Mutating a minibinder against an actinomycete HD domain-containing protein

The starting design is a helical minibinder of 85 residues, modelled against an HD domain-containing protein from Actinomycetes.

Target sequence: MHAHKLGVKPDPELLYLAAMFHDTGLLTPFSDVEQRFEVDGADHARKFLLDRGFSTATAETVWTAIALHTTPSIPDRMAPEIATTYLGVLTDVLGLGLDGLEPDQLGEILAVHPRGDFKNEFLRAYVDGLKNRPETTNGTVNSDVLEHFIPGFQRMTTVERIVGSPWPS

Starting binder sequence: RFTLRRFARSILRAFIFLLFFSSDSDDDDDDDDIFDEVFKVFKKIDKKFIEEIAKEYGIDDFDPEKLSPEEYAELFFEILAKEFA

Predicted structure:
């Protein structure tokens, strides 16, 4: 939602960088088996910006936009770049807000950037990027993808973590 | 290589949707300007990185204005992967 950040528009250069880096953590050169893929992309975008003289504040805004791009309900309450990154990615992946686009606008976008076999390619990229670090998906939407595609994968749910804690009560 | 190319195409489509949601002013009837905004941002952000691409790939006649946004994004990720490897 463009929830009334009237007169404060997201910086299109920061949106471009957030878009370029947001899923890079799913690719081997950019993956760290010890952390969430969203953090991989966020870390690399922050380093990219700092190495090029951007302020710490700008680099942290982009870091946050990327780190949270798969987290529902929180980015909407944050800076314009963070909220817009989340909404735009969800439009592409899940079709969020498509009913707000005119059919001719959507047609022009897809003529220039066709989807092809996006649903299958996207899910395959998720499995391939996360299958060797399944623990990093616990408590995130990404574990649903692994549970669906990886035989024998068992999600570690919050209930299981609480019940299995060492506390006797 | 094919994975990076398809990845780059998907990212550029997501960027267009990001720009669409950022545009809430009363543009005339020129909603088509979103593609011009993509090219404007592409040409503006990274002149230095374009030079790095040409140097890394040994492309003496590299002209970033002859690349589509998808081709540029693919090269961007290939060179970035070397930087982080």

The binder's first helix lies along a largely nonpolar surface, setting Phe15, Phe17 and Leu18 against target helices, while its Arg13 forms a salt bridge with target Asp92. Its fourth helix covers a neighbouring patch that includes target Met20, Phe21, Phe30 and Phe48.

Every structure and binding outcome here comes from computation, with nothing measured. Each variant is compared with the incumbent, the best design so far. Residues belong to the binder unless marked as the target's.

Suppose someone swaps in Phe15→Met/Leu80→Phe. Would that be an upgrade for binding?

Result: No, a predicted downgrade. In the incumbent, Phe15 rests against target Leu15, Tyr16 and Ala19, and Leu80 sits among target Phe21, Phe30 and Phe48. The variant cannot be placed reliably, so its contacts offer no explanation.

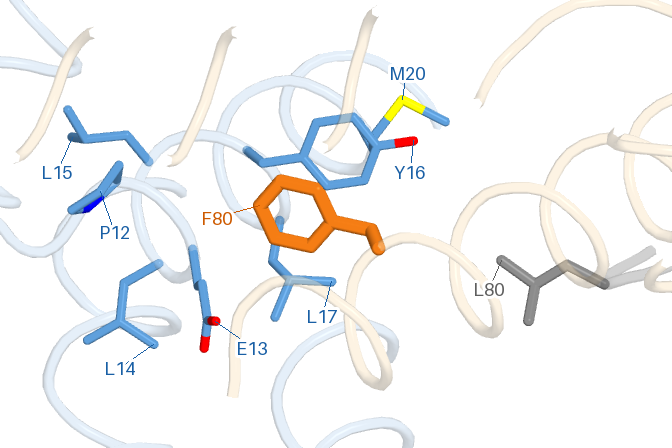
Leu80→Phe, with the variant laid onto the earlier pose near target Leu15, Tyr16 and Met20; old side chains are gray, new ones orange and target residues blue. Dashes in these pictures mark polar contacts in a single prediction; the description keeps to bonds found in a majority of the models.

Is this binder improved by Phe15→Gly/Phe77→Met?

Result: It appears not; predicted binding hardly changes. Glycine gives up the ring's contacts, and the binder shifts. Position 77 moves from target Met20 and Thr24 to target Leu27, and Arg6 loses its salt bridge to target Glu121. New second-helix contacts with target Gln105 and Val112 may compensate.

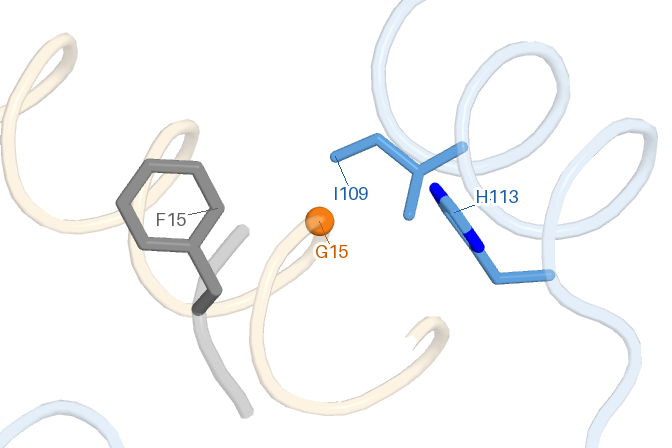
Phe15→Gly, with the old binder laid onto the new pose beside target Ile109 and His113.

I'm tempted to drop Ile11→Gln/Phe20→Tyr/Asp31→His/Ile53→Leu from the panel. Would that mean missing a better binder?

Result: Yes, keep it; predicted binding is far better. Where Ile11 only leans on target Ala19 and Met20, glutamine's amide hydrogen-bonds to their backbone and to target His22. Tyr20 stays against target Leu101, His31 retains a hydrogen bond to target Gln105 through its backbone, and Leu53 newly reaches target Phe48. Glu56 also pairs with target Arg52. No single mutation can take the credit, and all four enter the new incumbent.

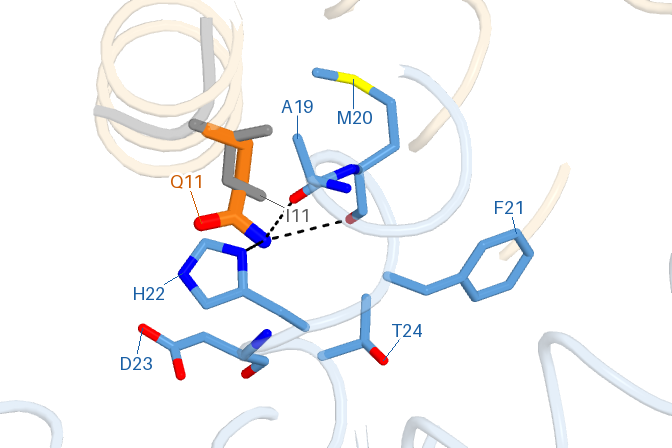
Ile11→Gln beside target Ala19, Met20 and His22.

Could you estimate whether Phe7→Met/Phe42→Trp/Leu80→Phe/Glu83→Arg strengthens, weakens or preserves binding?

Result: Weakens, by this estimate. Met7 keeps the ring's partners, Trp42 reaches target Tyr16, and Phe80 adds target His44. Arg83 trades a salt bridge with target Arg52 for one with target Asp51, but lies near the positive target Lys47 and Arg52. Repulsion or crowding at position 80 may outweigh the added contacts.

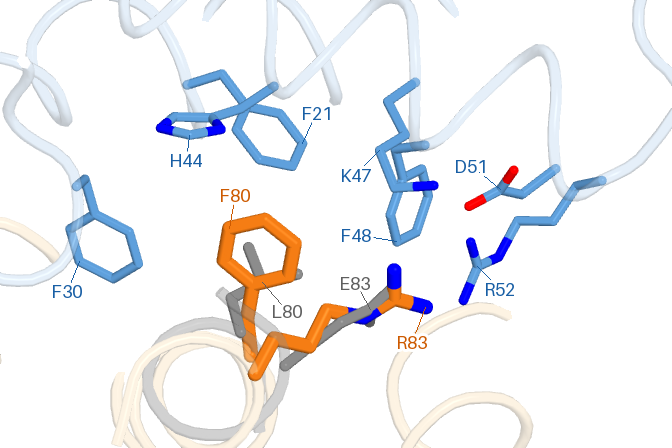
Leu80→Phe/Glu83→Arg among target Phe30, His44, Lys47, Asp51 and Arg52.

What would you expect if Ile16→Leu/Leu18→Arg/Leu80→Ala/Glu83→Ser were applied?

Result: Expect much weaker binding, with no dependable binding arrangement. The incumbent's Leu18 nestles against target Leu15, Ala19, Thr84, Thr85 and Gly88, probably a poor place for a long, charged side chain. The other mutations reshape a contact with target Ile109, shrink the side chain in the aromatic patch and remove the acid that pairs with target Arg52.

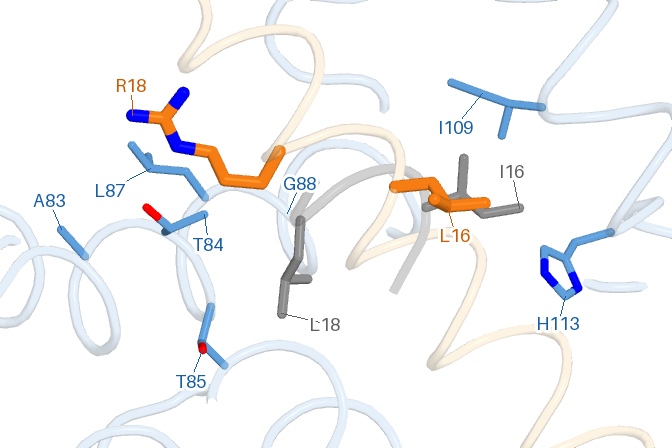
Leu18→Arg/Ile16→Leu near target Thr84, Thr85, Gly88 and Ile109.

Tighter or looser binding after Phe15→Trp/Ile34→Met/Ile45→Glu/Phe49→Leu?

Result: Much looser, as predicted, and the complex is too uncertain to read. Tryptophan may be too bulky beside target Tyr16 and Ala19, and Glu45 puts an acid where isoleucine touches target Glu13. Phe49 contacts target Leu17 in the incumbent, whereas Ile34 has no lasting partner on the target.

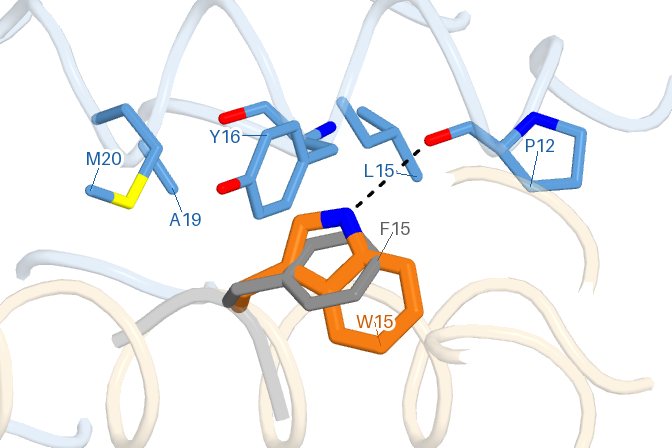
Phe15→Trp near target Leu15, Tyr16 and Ala19.

Suppose someone swaps in Leu12→His/Phe17→His/Lys44→Arg/Phe49→Met. Would that be an upgrade?

Result: No, a large predicted downgrade. Phe17 spans target Gly88, Thr91, Asp92, Leu101, Leu106 and Ile109, but the smaller, more polar histidine keeps only target Asp92. That lost nonpolar burial is a likely cause. His12 merely grazes the target, Met49 moves from target Leu17 to Phe48, and position 44 stays unengaged. Lys48 also loses its salt bridge to target Glu13.

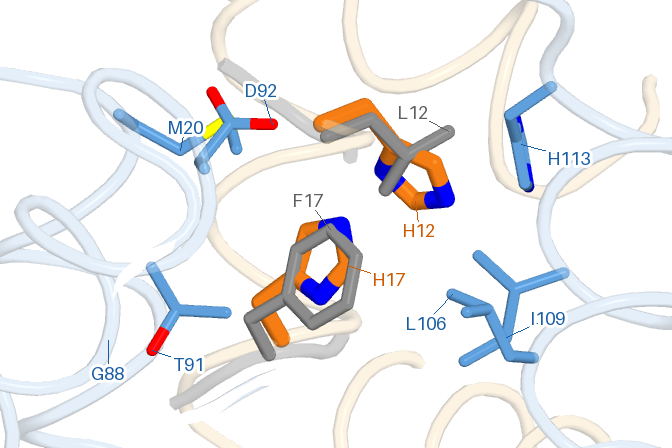
Phe17→His/Leu12→His near target Asp92, Leu106, Ile109 and His113.

Is this binder improved by Phe7→Tyr/Arg13→Trp/Leu18→Gln/Leu80→Arg?

Result: It appears not; predicted binding worsens sharply, and no trustworthy placement emerges. Tryptophan cannot reproduce Arg13's salt bridge to target Asp92 and is poorly suited to its hydrogen bond with the target Pro114 backbone. Two well-seated leucines become polar, and Tyr7 adds a hydroxyl to the ring beside target Asp23, Thr24 and Leu27. Any of these could contribute.

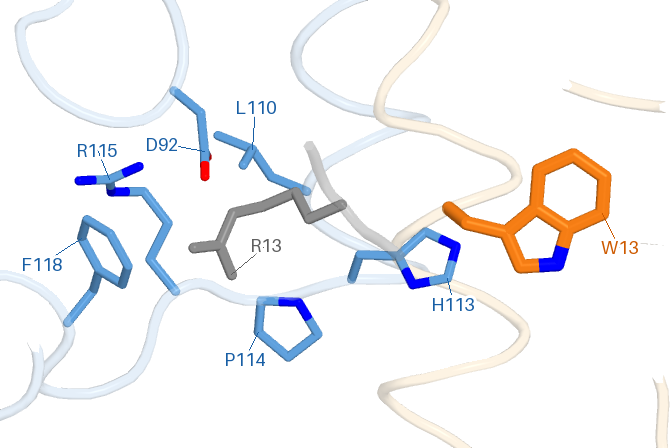
Arg13→Trp, with the variant laid onto the earlier pose near target Asp92, His113, Pro114 and Arg115.

I'm tempted to drop Phe15→His/Lys48→Glu. Would that mean missing a better binder?

Result: No, drop it; predicted binding declines steeply. His15 keeps target Tyr16 and Ala19 but loses target Leu15, and the charge reversal at 48 removes the salt bridge to target Glu13. Since the earlier glycine variant holds its ground, lost bulk at 15 is an incomplete explanation. Burying a polar ring, or losing the charge pair, may matter more.

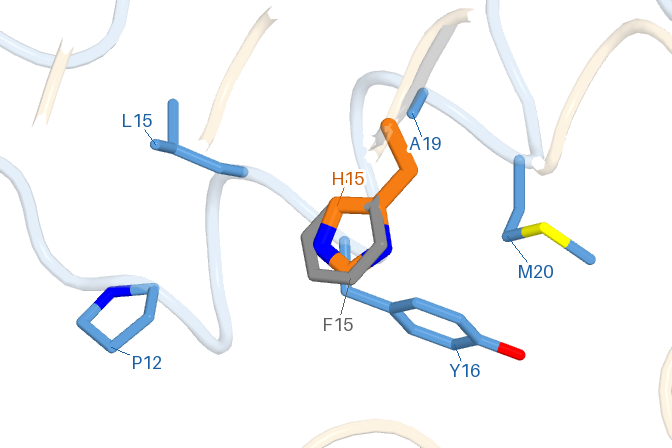
Phe15→His beside target Leu15, Tyr16 and Ala19.

By your best estimate, does Gln11→Met/Leu53→Glu strengthen, weaken or preserve binding?

Result: Preserves it, by this estimate. Methionine exchanges glutamine's hydrogen bonds for close contact with target Met20, His22 and Asp23. Glu53 leaves target Phe48 and takes over Glu56's salt bridge to target Arg52. The hydrogen bonds at position 11 therefore seem replaceable, at least in this pairing.

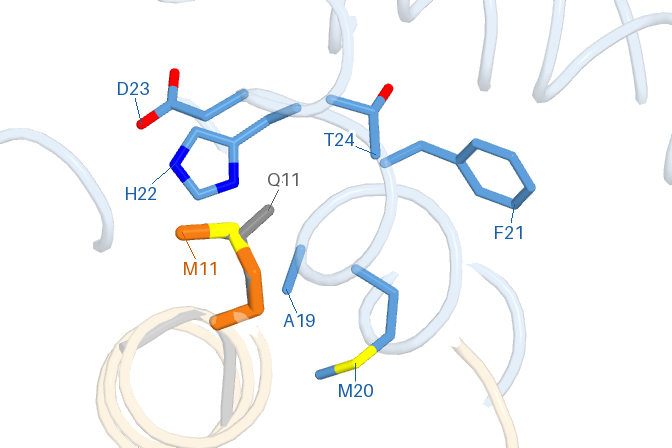
Gln11→Met beside target Met20, His22 and Asp23.

What would you expect from Ala14→His/Phe77→Tyr?

Result: Expect roughly unchanged binding. Ala14 only brushes target His22 and Asp92, whereas histidine hydrogen-bonds to both. Tyr77 keeps the ring's contacts and bonds to the target Met20 backbone, while Gln11 loses its own bond there. The new bonds may simply repay the cost of taking polar groups out of water.

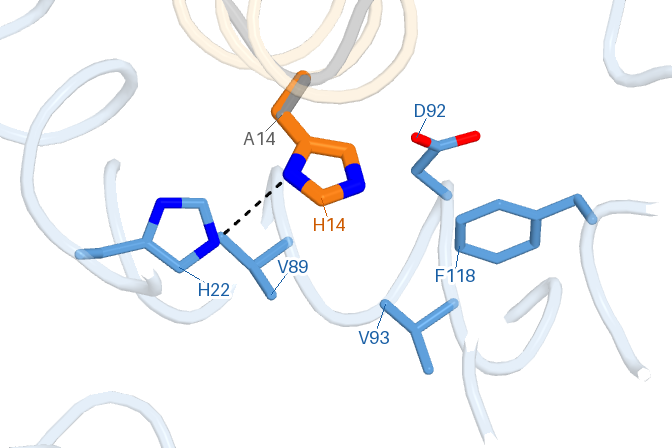
Ala14→His near target His22 and Asp92.

Tighter or looser after Ser10→Val/Leu12→Ala/Arg13→Ile/Leu18→Thr?

Result: Looser, in the prediction. Ile13 touches target Asp92 without pairing with its charge, and the shorter Thr18 loses leucine's hold on the target. The binder shifts, bringing Val10 to target Ala19 and Ala12 to target Ile109. Arg9 picks up the salt bridge to target Asp92, but Arg6's salt bridge and Gln11's backbone-directed hydrogen bonds disappear, so the repair looks partial.

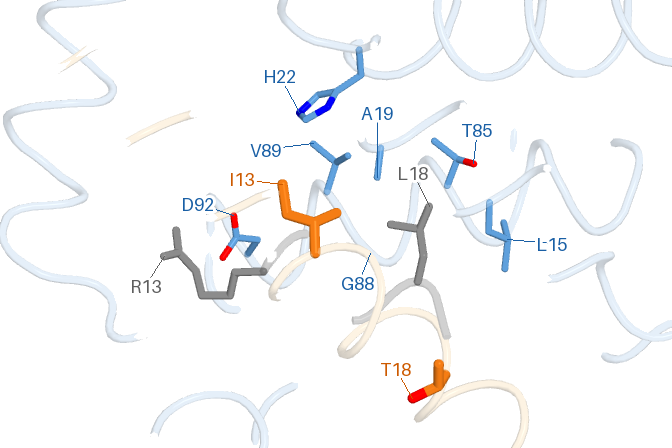
Arg13→Ile/Leu18→Thr near target Leu15, Thr85, Gly88 and Asp92.

Suppose someone swaps in Ser10→Ala/Phe77→Met. Would that be an upgrade?

Result: Yes, a predicted upgrade, and both mutations join the incumbent. The contacts do not explain it: position 10 still skims target Asp92 and Phe118, and position 77 still meets target Met20 and Thr24. Alanine generally favors a helix more than serine does, and flexible methionine may settle more comfortably, but both ideas are conjecture.

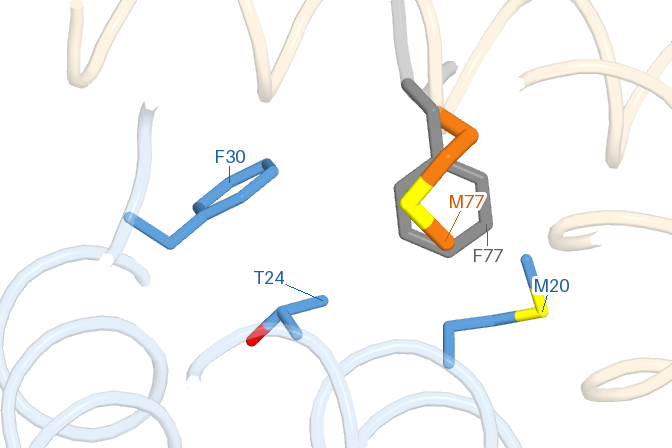
Phe77→Met beside target Met20, Thr24 and Phe30.

Is this binder improved by Arg1→Ser/Phe2→Trp?

Result: It appears not; predicted binding worsens. In the opening loop, Trp2 contacts target Phe122 and Ala125 in place of phenylalanine's partners, target Phe118 and Glu121. Position 1 is only loosely near target Asp128 either way, though serine gives up any attraction to that acid. Either change could be responsible.

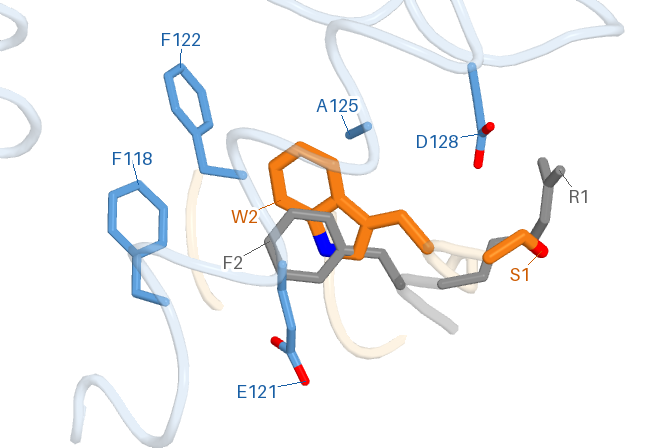
Phe2→Trp/Arg1→Ser near target Phe118, Glu121, Phe122, Ala125 and Asp128.

I'm tempted to drop Phe2→Trp/Leu18→Phe. Would that mean missing a better binder?

Result: No, it is predicted to bind about the same. Trp2 finds no stable partner here. Phe18 keeps most of leucine's contacts and extends to target Ala18, Ala19 and Val89, while neighbouring Phe17 loses target Gly88. The site seems to accept a larger nonpolar side chain, with no net gain in this pairing.

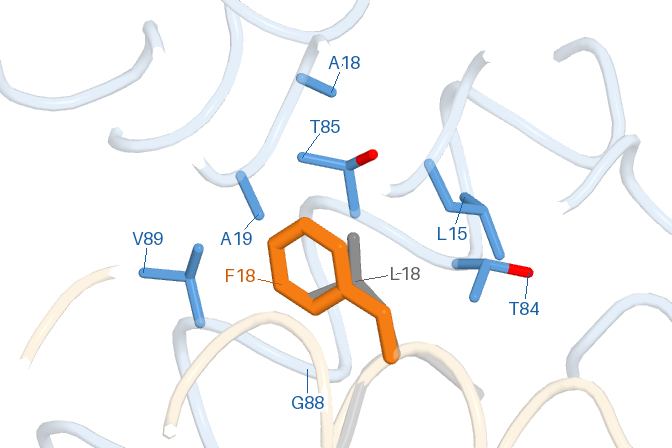
Leu18→Phe among target Leu15, Ala19, Thr85, Gly88 and Val89.

Could you estimate whether Arg13→Met/Phe17→His/Leu53→Arg/Ala81→Gly strengthens, weakens or preserves binding?

Result: Weakens greatly, by this estimate. The binder shifts, and Met13 lies against target Ile109 and Leu110 with no salt bridge to target Asp92. His17 again retains only that aspartate. Arg53 disengages from the like-charged target Arg52, and Gly81 scarcely reaches target Phe30. Losing the interactions at 13 and 17 together is a plausible cause.

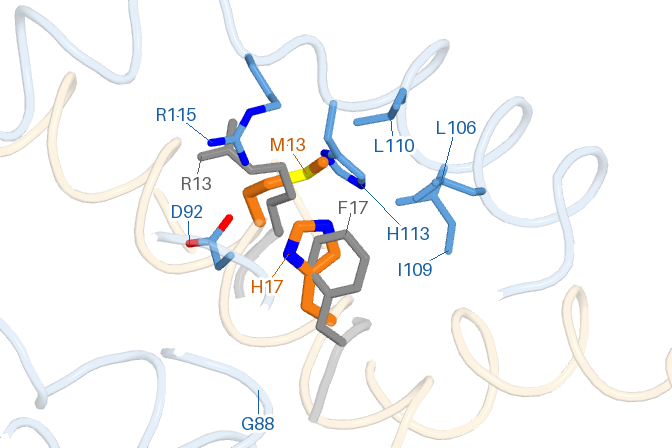
Phe17→His/Arg13→Met near target Asp92, Leu106, Ile109 and Leu110.

What would you expect if Phe2→Trp/Ile16→Val were applied?

Result: Expect stronger binding, probably, and both mutations are kept. Here Trp2 retains target Phe118 and Glu121 while adding target Phe122 and Ala125. The smaller Val16 still meets target Ile109 and His113. Wider coverage by the indole ring may help, but the earlier Trp2 variants bring no gain, so any benefit seems to depend on its context.

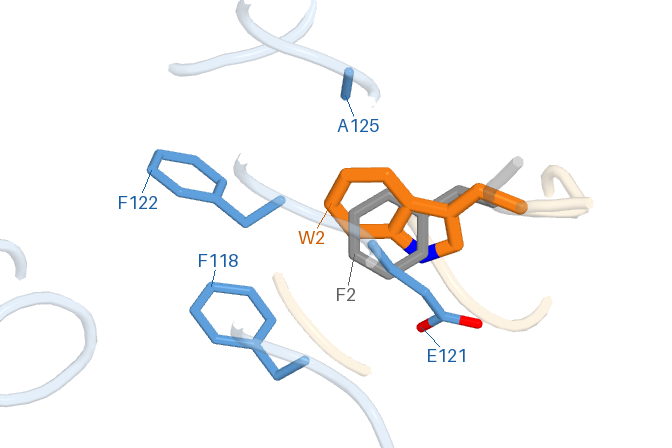
Phe2→Trp against target Phe118, Glu121, Phe122 and Ala125.

This variant is the best design overall, with a confidently modelled interface and predicted binding far better than at the start. It carries Phe2→Trp/Ser10→Ala/Ile11→Gln/Ile16→Val/Phe20→Tyr/Asp31→His/Ile53→Leu/Phe77→Met.

Final binder sequence: RWTLRRFARAQLRAFVFLLYFSSDSDDDDDHDDIFDEVFKVFKKIDKKFIEELAKEYGIDDFDPEKLSPEEYAELFMEILAKEFA

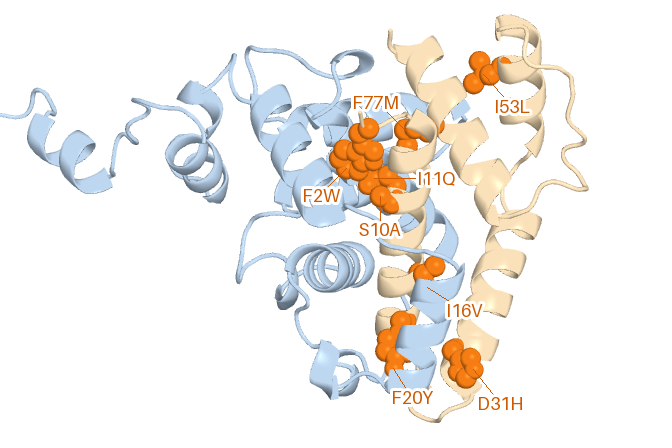
The whole final complex, with the target pale blue, the binder pale orange and side chains that differ from the start as orange spheres.

For this target, the predictions favor a first helix with a nonpolar face: Phe17 against target Leu106 and Ile109, leucine or phenylalanine at 18 beside target Thr85 and Gly88, and Phe15 by target Tyr16, although a glycine variant copes by shifting. They favor Arg13 paired with target Asp92, and the best design also has Arg6 paired with target Glu121. On the fourth helix, they favor Leu80 among the target's phenylalanines, with methionine fitting at 77. Position 11 accepts glutamine or methionine, and tryptophan at 2 appears in an improved design only when it covers both target Phe118 and Phe122.

The predictions disfavor variants with histidine at 15 or 17, polar residues at 18, or replacements for Arg13 or Leu80, although each of these is tested only alongside other mutations. Extra contacts or hydrogen bonds alone do not reliably improve predicted binding.